Mutations in a helical minibinder against a PemK/MazF family toxin

A binder at this site must cover exposed aromatic and aliphatic side chains while accommodating the charges and backbone polar groups that lie among them. The target is a PemK/MazF family toxin from a type II toxin-antitoxin system of Lactobacillales, and the binder is an 85-residue miniprotein that meets it with two helices. Every statement about binding rests on a prediction, and structures and outcomes alike are computed rather than measured.

Target sequence: MINEIPEQGDIVKVNFNPSKGHEQQGYRPAVVVSNDLLNTKSPFVWVVPITNGNWEFPTHVKLDSRTQTQGRIYVEQLLMIDFKNRKVKFIERLPEEQLDEVLMLISEITEKESNK

Starting binder: QENEEETEEERRERKALIAQFERAVRVLRALMRFLRRWAKKVEKERNEDNEEYYRQAMAIYRKLYRRHEENIKMAEREIEKLRAQ

The predicted pose of the binder on its target:
Amino acid sequence: MINEIPEQGDIVKVNFNPSKGHEQQGYRPAVVVSNDLLNTKSPFVWVVPITNGNWEFPTHVKLDSRTQTQGRIYVEQLLMIDFKNRKVKFIERLPEEQLDEVLMLISEITEKESNK
Amino acid sequence: QENEEETEEERRERKALIAQFERAVRVLRALMRFLRRWAKKVEKERNEDNEEYYRQAMAIYRKLYRRHEENIKMAEREIEKLRAQ
């Protein structure tokens, strides 16, 4: 199966654990956060899951009416997926403002401890 | 050009790709440190009134910590493959 190459800011559906028999099988939405180099020159993309959970971390970005996808973008749940061997389906684009917010949170997490 | 020789552009792309995986490892390690600090705070604040929150928080912490460890190993293997070229 040949997937379209994901782009940074794409909201896609992908199966996070295709090799395991989980009760929650099926595709889950996620935001592609890896850049064009990684997306086009490797079999991997980095994604941040979107869920409807009520769990509060300071690293959540809440989706609003600008997207059909509902829920929160959970930056702490960042993961690398092998999109070459998985079915990846494009849903829609994340608005640029929200993408900037997600990327900023990733950057802030890597700052020195003395930054409260 | 020989079969095993890279062009200059291919070499630059390979080095840039290695750097992207190295950055990803740094991000994942920072997330693990962040998660550990958060878990310690949750553990210190544990009480009779927040036992369900404590249980859920620790379950999330354990799951994400393991995930990040696994993803770091995957990224490091890719770095090794790219450097071996």

Each mutant is made from the best binder so far, the incumbent, and compared with it.

L31I/E78Q changes a leucine that rests against target E76, L78 and I109, and a glutamate beside target F44. The modelled interface deteriorates sharply. Q78 still meets F44, whereas I31 loses L78. Branching near the backbone may fit poorly at position 31, although the effects of the two mutations cannot be separated.

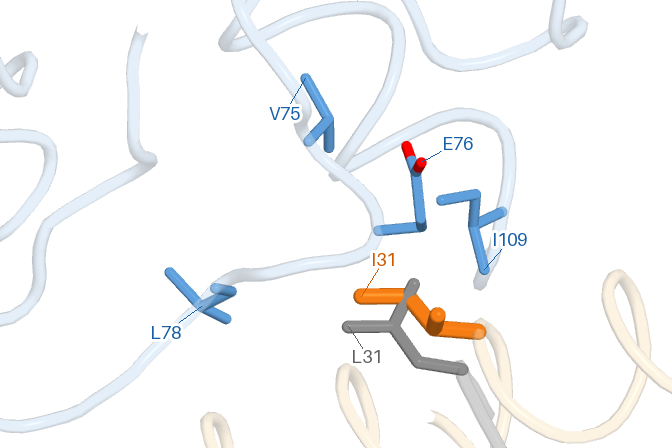
L31I with target V75, E76, L78 and I109, showing the old side chain in gray, the new one in orange and target residues in blue. The close-ups each come from a single predicted structure, whose polar contacts are dashed; only those that persist from model to model count as bonds in the text.

R23F puts an aromatic ring in place of an arginine with no steady target contact. This is expected to hurt. F23 reaches target T110, but binder F21 loses target S42, so the added contact may come at the expense of the fit nearby.

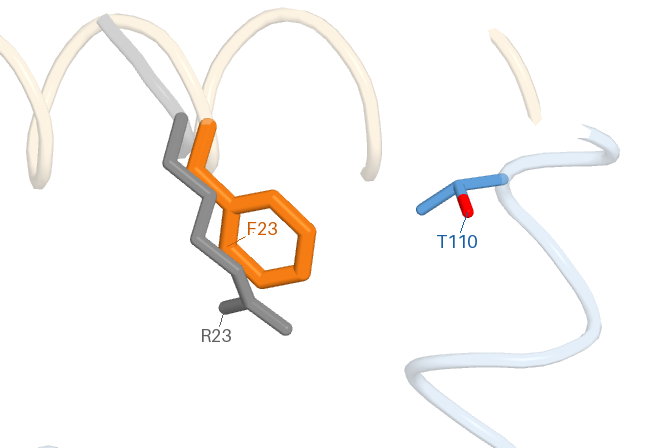
R23F beside target T110.

A57S adds a hydroxyl to an alanine that only grazes target W55. Predicted binding is essentially unchanged, and the mutation is not kept. Serine lies against the indole, but probably covers too little of it to matter.

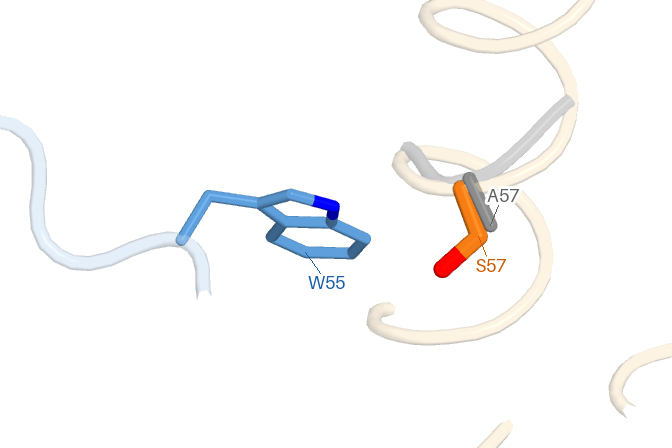
A57S beside target W55.

Q20L/W38F replaces a glutamine hydrogen-bonded to target N35 and a tryptophan lying against target F57. The mutant is expected to bind about as well as the incumbent, which stays. L20 trades the hydrogen bond for packing against target N35, L37 and L38, while F38 meets target E56, F57 and P58. Gains and losses may cancel.

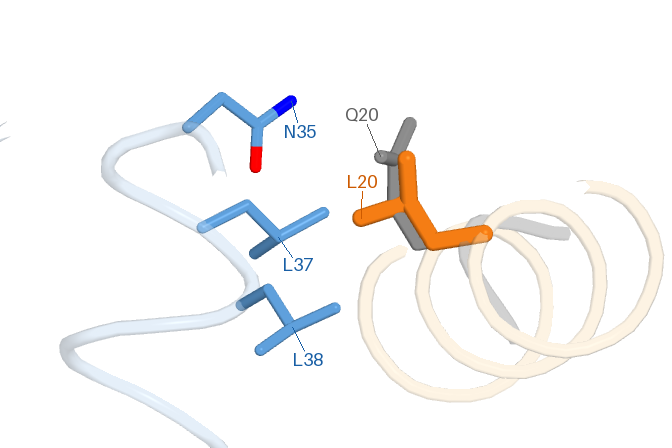
Q20L with target N35, L37 and L38.

W38F alone shrinks the ring that meets target F57. It is predicted to impair binding. Here F38 touches only F57, and binder V27 loses target I106. The larger indole seems to serve better, and Q20L may have compensated for its loss in the double mutant.

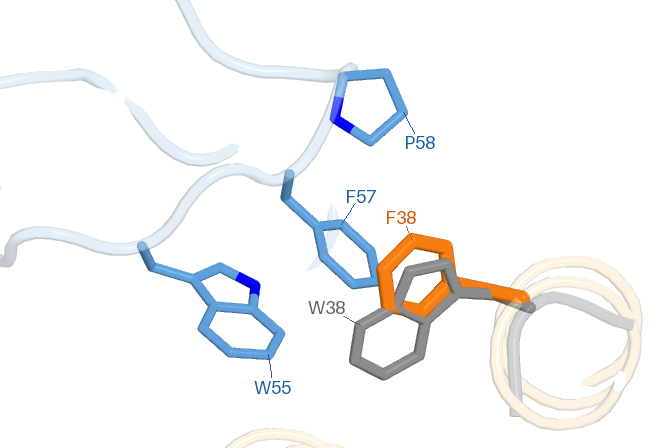
W38F with target W55, F57 and P58.

E13D/I60L shortens a glutamate that forms a salt bridge with target K41 and reshapes an isoleucine resting on target W55. The modelled interface improves, and this mutant becomes the incumbent. D13 touches target L37 without making the salt bridge in this model, and L60 spans both W55 and F57. Leucine branches farther from the backbone and generally suits a helix, which plausibly helps it cover both rings, but neither mutation is tested alone.

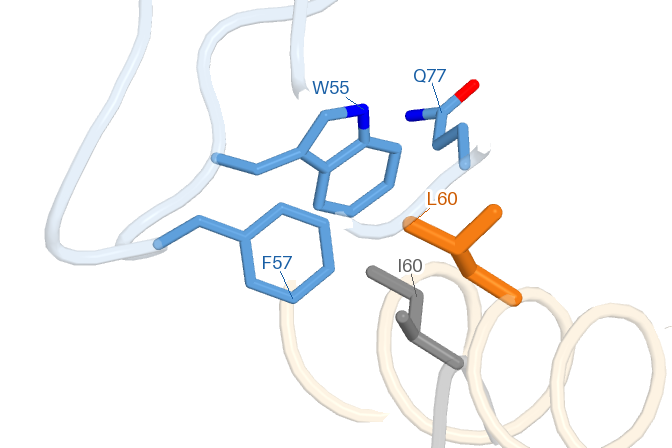
I60L with target W55, F57 and Q77.

L17Q/E78I makes a leucine against target L37, L38 and K41 polar, and the glutamate against target F44 nonpolar. The mutant is expected to be a much weaker binder. It cannot be placed reliably on the target, so its contacts are unknown. An amide facing two leucines would be costly to strip of water, though E78I may also contribute.

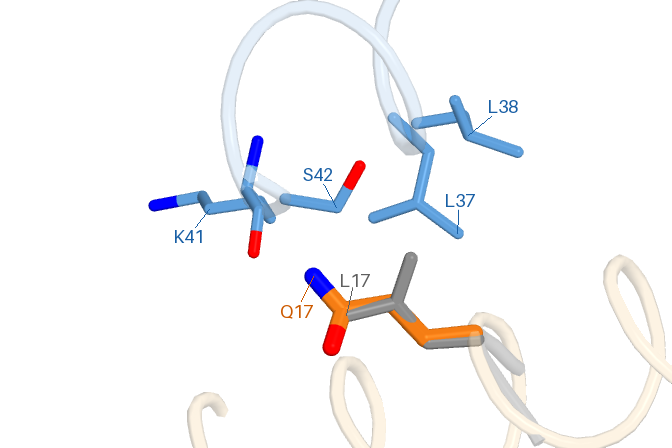
L17Q, laid onto the earlier design's pose, with target L37, L38, K41 and S42.

W38Y/L64M alters two residues that touch target F57, the leucine also reaching target Q77. Together they are predicted to impair binding. Y38 stays on F57, but M64 retains only Q77. Thinner coverage of F57 is a likely cause, consistent with the earlier result for a smaller ring alone at position 38.

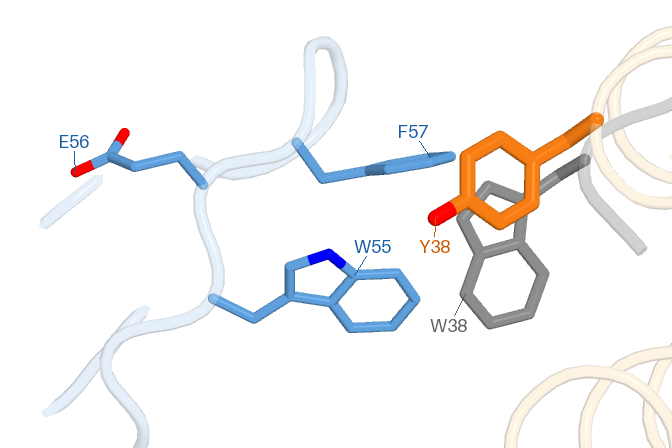
W38Y with target W55, E56 and F57.

L64I/R67Y changes the same leucine on target F57 and Q77, along with an arginine that hydrogen-bonds to the Q77 backbone and leans on target L79. The modelled interface deteriorates. I64 loses F57, and Y67 gives up the hydrogen bond and only brushes L79. These losses apparently outweigh new hydrogen bonds from binder W38 and Y53 to the backbone of target E56.

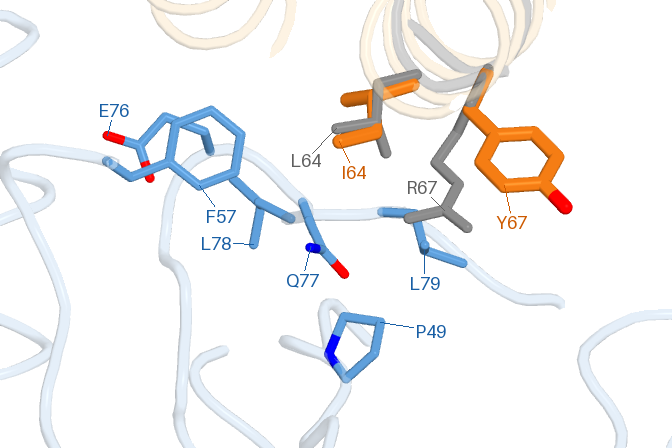
L64I/R67Y with target P49, F57, E76, Q77, L78 and L79.

V27A trims a valine in contact with target T110. A weaker binder is expected. Alanine still touches T110, so the contacts do not explain the result, though the smaller side chain presumably buries less surface.

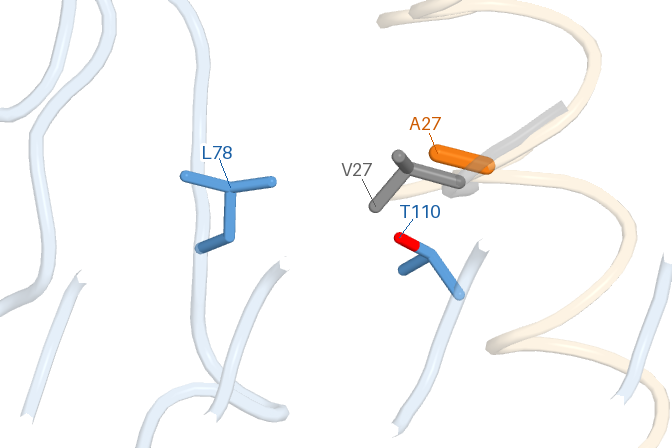
V27A with target L78 and T110.

F34L removes a ring that lies against target F57, P58 and E76. The modelled interface is about as good as before, and the incumbent stands. L34 meets target I109 instead, suggesting that one nonpolar contact can substitute for another here.

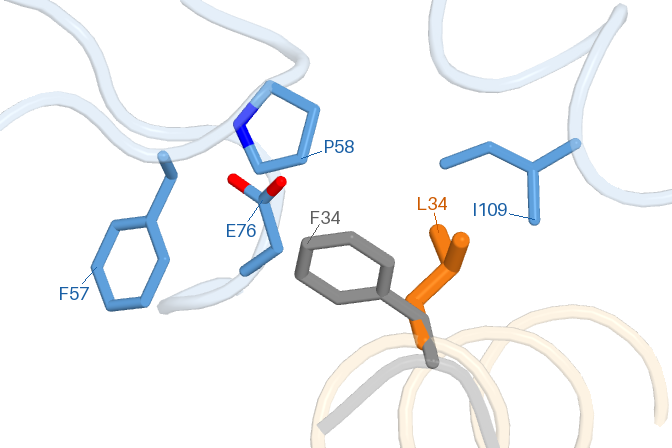
F34L with target F57, P58, E76 and I109.

L31F enlarges the leucine set among target E76, L78 and I109. The mutation is expected to hurt. F31 gains target V75 but loses L78, and binder L35 comes away from target F57. Like isoleucine, phenylalanine misses L78, which suggests that shape matters here as well as hydrophobicity.

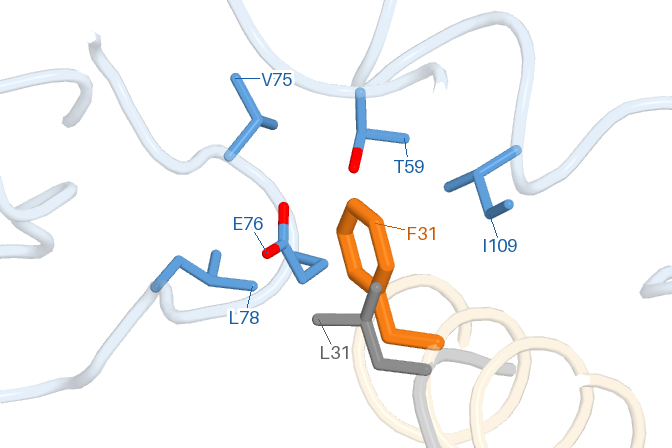
L31F with target T59, V75, E76, L78 and I109.

F34L/L60K again removes the ring on target F57, P58 and E76, and puts a charge in place of the leucine on target W55 and F57. Little change in binding is predicted, and neither mutation is carried forward. L34 only skims target T59, while K60 keeps W55 and loses F57. Lysine's methylenes may cover the indole while its charge stays solvated, but the contacts do not explain why the losses cost so little.

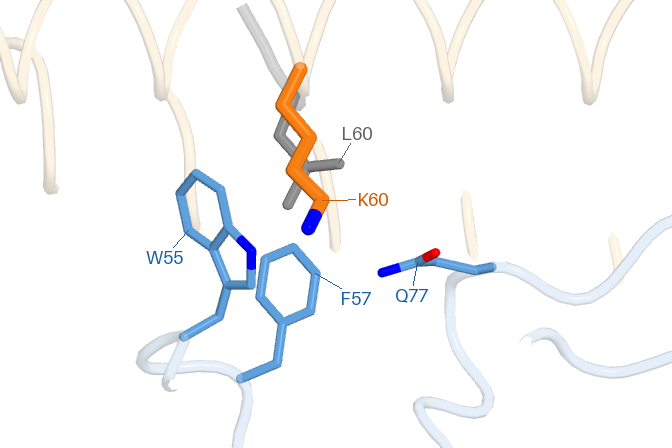
L60K with target W55, F57 and Q77.

L31N/R67L replaces the leucine on target E76, L78 and I109 and the arginine on target Q77 and L79. This pair is predicted to impair binding severely. N31 hydrogen-bonds to the E76 backbone but loses L78 and I109, and L67 keeps L79 but cannot bond to Q77. The new polar contact probably falls well short of repaying the losses at both positions.

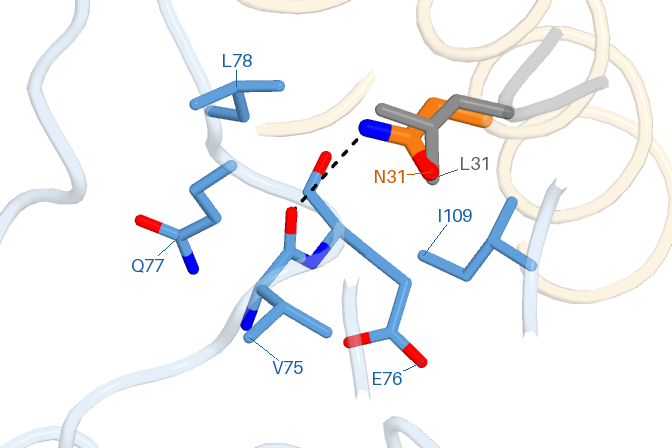
L31N with target V75, E76, Q77, L78 and I109.

A24F places a large ring where an alanine touches target W46. It is predicted to improve binding, and the mutant becomes the incumbent. F24 retains W46 and extends to target L78, L79 and M80, while binder L28 shifts from W46 to L78. The ring appears to fill a hydrophobic space that a methyl group leaves open.

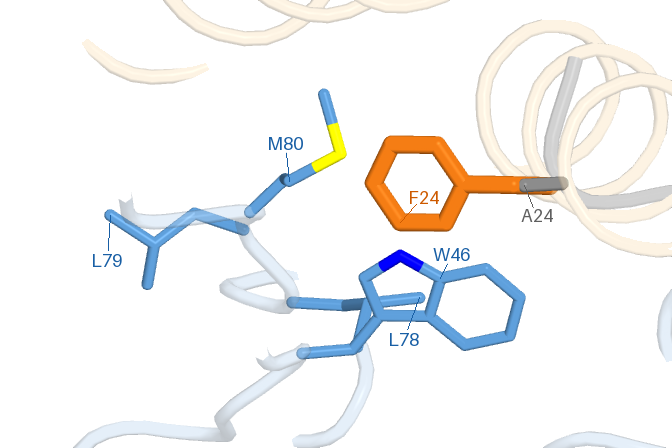
A24F with target W46, L78, L79 and M80.

L17I/L35A changes two leucines, the first against target L37, L38 and K41 and the second against target F57. The result is expected to be a weaker binder. I17 loses L38, A35 has no steady partner, and binder R67 loses target Q77 and L79. Reduced reach at either mutated position could loosen the fit.

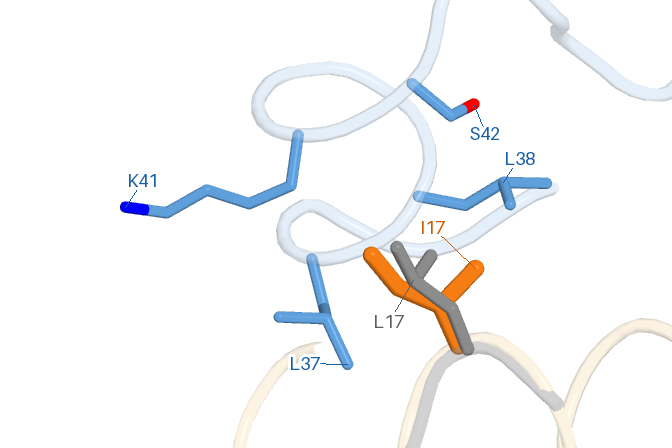
L17I with target L37, L38, K41 and S42.

Q20L, now on its own, replaces the glutamine that hydrogen-bonds to target N35 and touches target W46. Predicted binding stays about level, so the incumbent is retained. L20 lies against target N35, L37, L38 and W46, and this wider packing seems to offset the missing hydrogen bond.

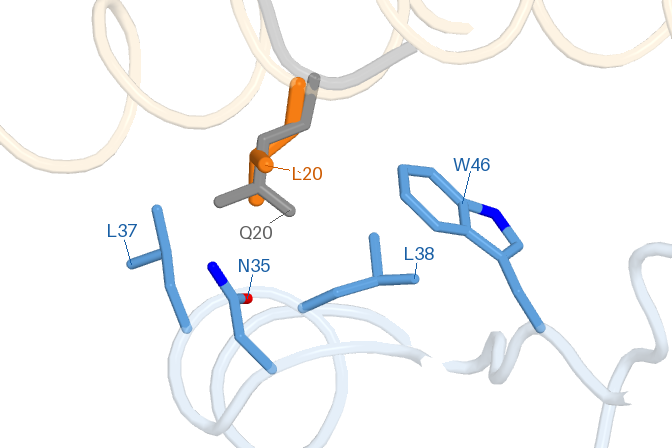
Q20L with target N35, L37, L38 and W46.

The best design overall carries E13D/A24F/I60L and is expected to be a much stronger binder than the starting design. Its interface is modelled with confidence, and in that model binder D13 both touches target L37 and forms a salt bridge with target K41.

Final binder: QENEEETEEERRDRKALIAQFERFVRVLRALMRFLRRWAKKVEKERNEDNEEYYRQAMALYRKLYRRHEENIKMAEREIEKLRAQ

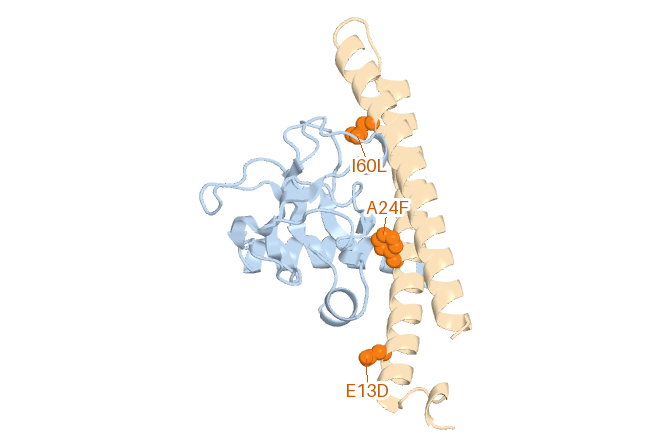
The final complex, with the target in pale blue, the binder in pale orange and the side chains of E13D/A24F/I60L as orange spheres.

The predictions favor a binder that covers the target's hydrophobic patches with side chains of closely matched shape. At the center, they favor phenylalanine at binder position 24, against target W46, L78, L79 and M80, the one gain traced to a single mutation. Beside it, leucine is preferred at 31 and valine over alanine at 27. Around target W55 and F57, the favored set is tryptophan at 38 with leucines at 35, 60 and 64. Binder L17 covers target L37 and L38, and binder R67 supplies a hydrogen bond to the target Q77 backbone. The evidence for positions 17, 35, 60, 64 and 67, as for aspartate at 13, comes only from paired mutations.

Binder positions 20, 34 and 57 tolerate the substitutions tried, and 60 accepts lysine alongside F34L. The predictions argue against polar or beta-branched residues at 17 and 31 and against removing the arginine at 67, again on paired evidence. They also disfavor phenylalanine at 23 or 31, and a smaller ring on its own at 38. Added bulk is favored where it appears to fill open hydrophobic space while keeping the neighboring target residues covered.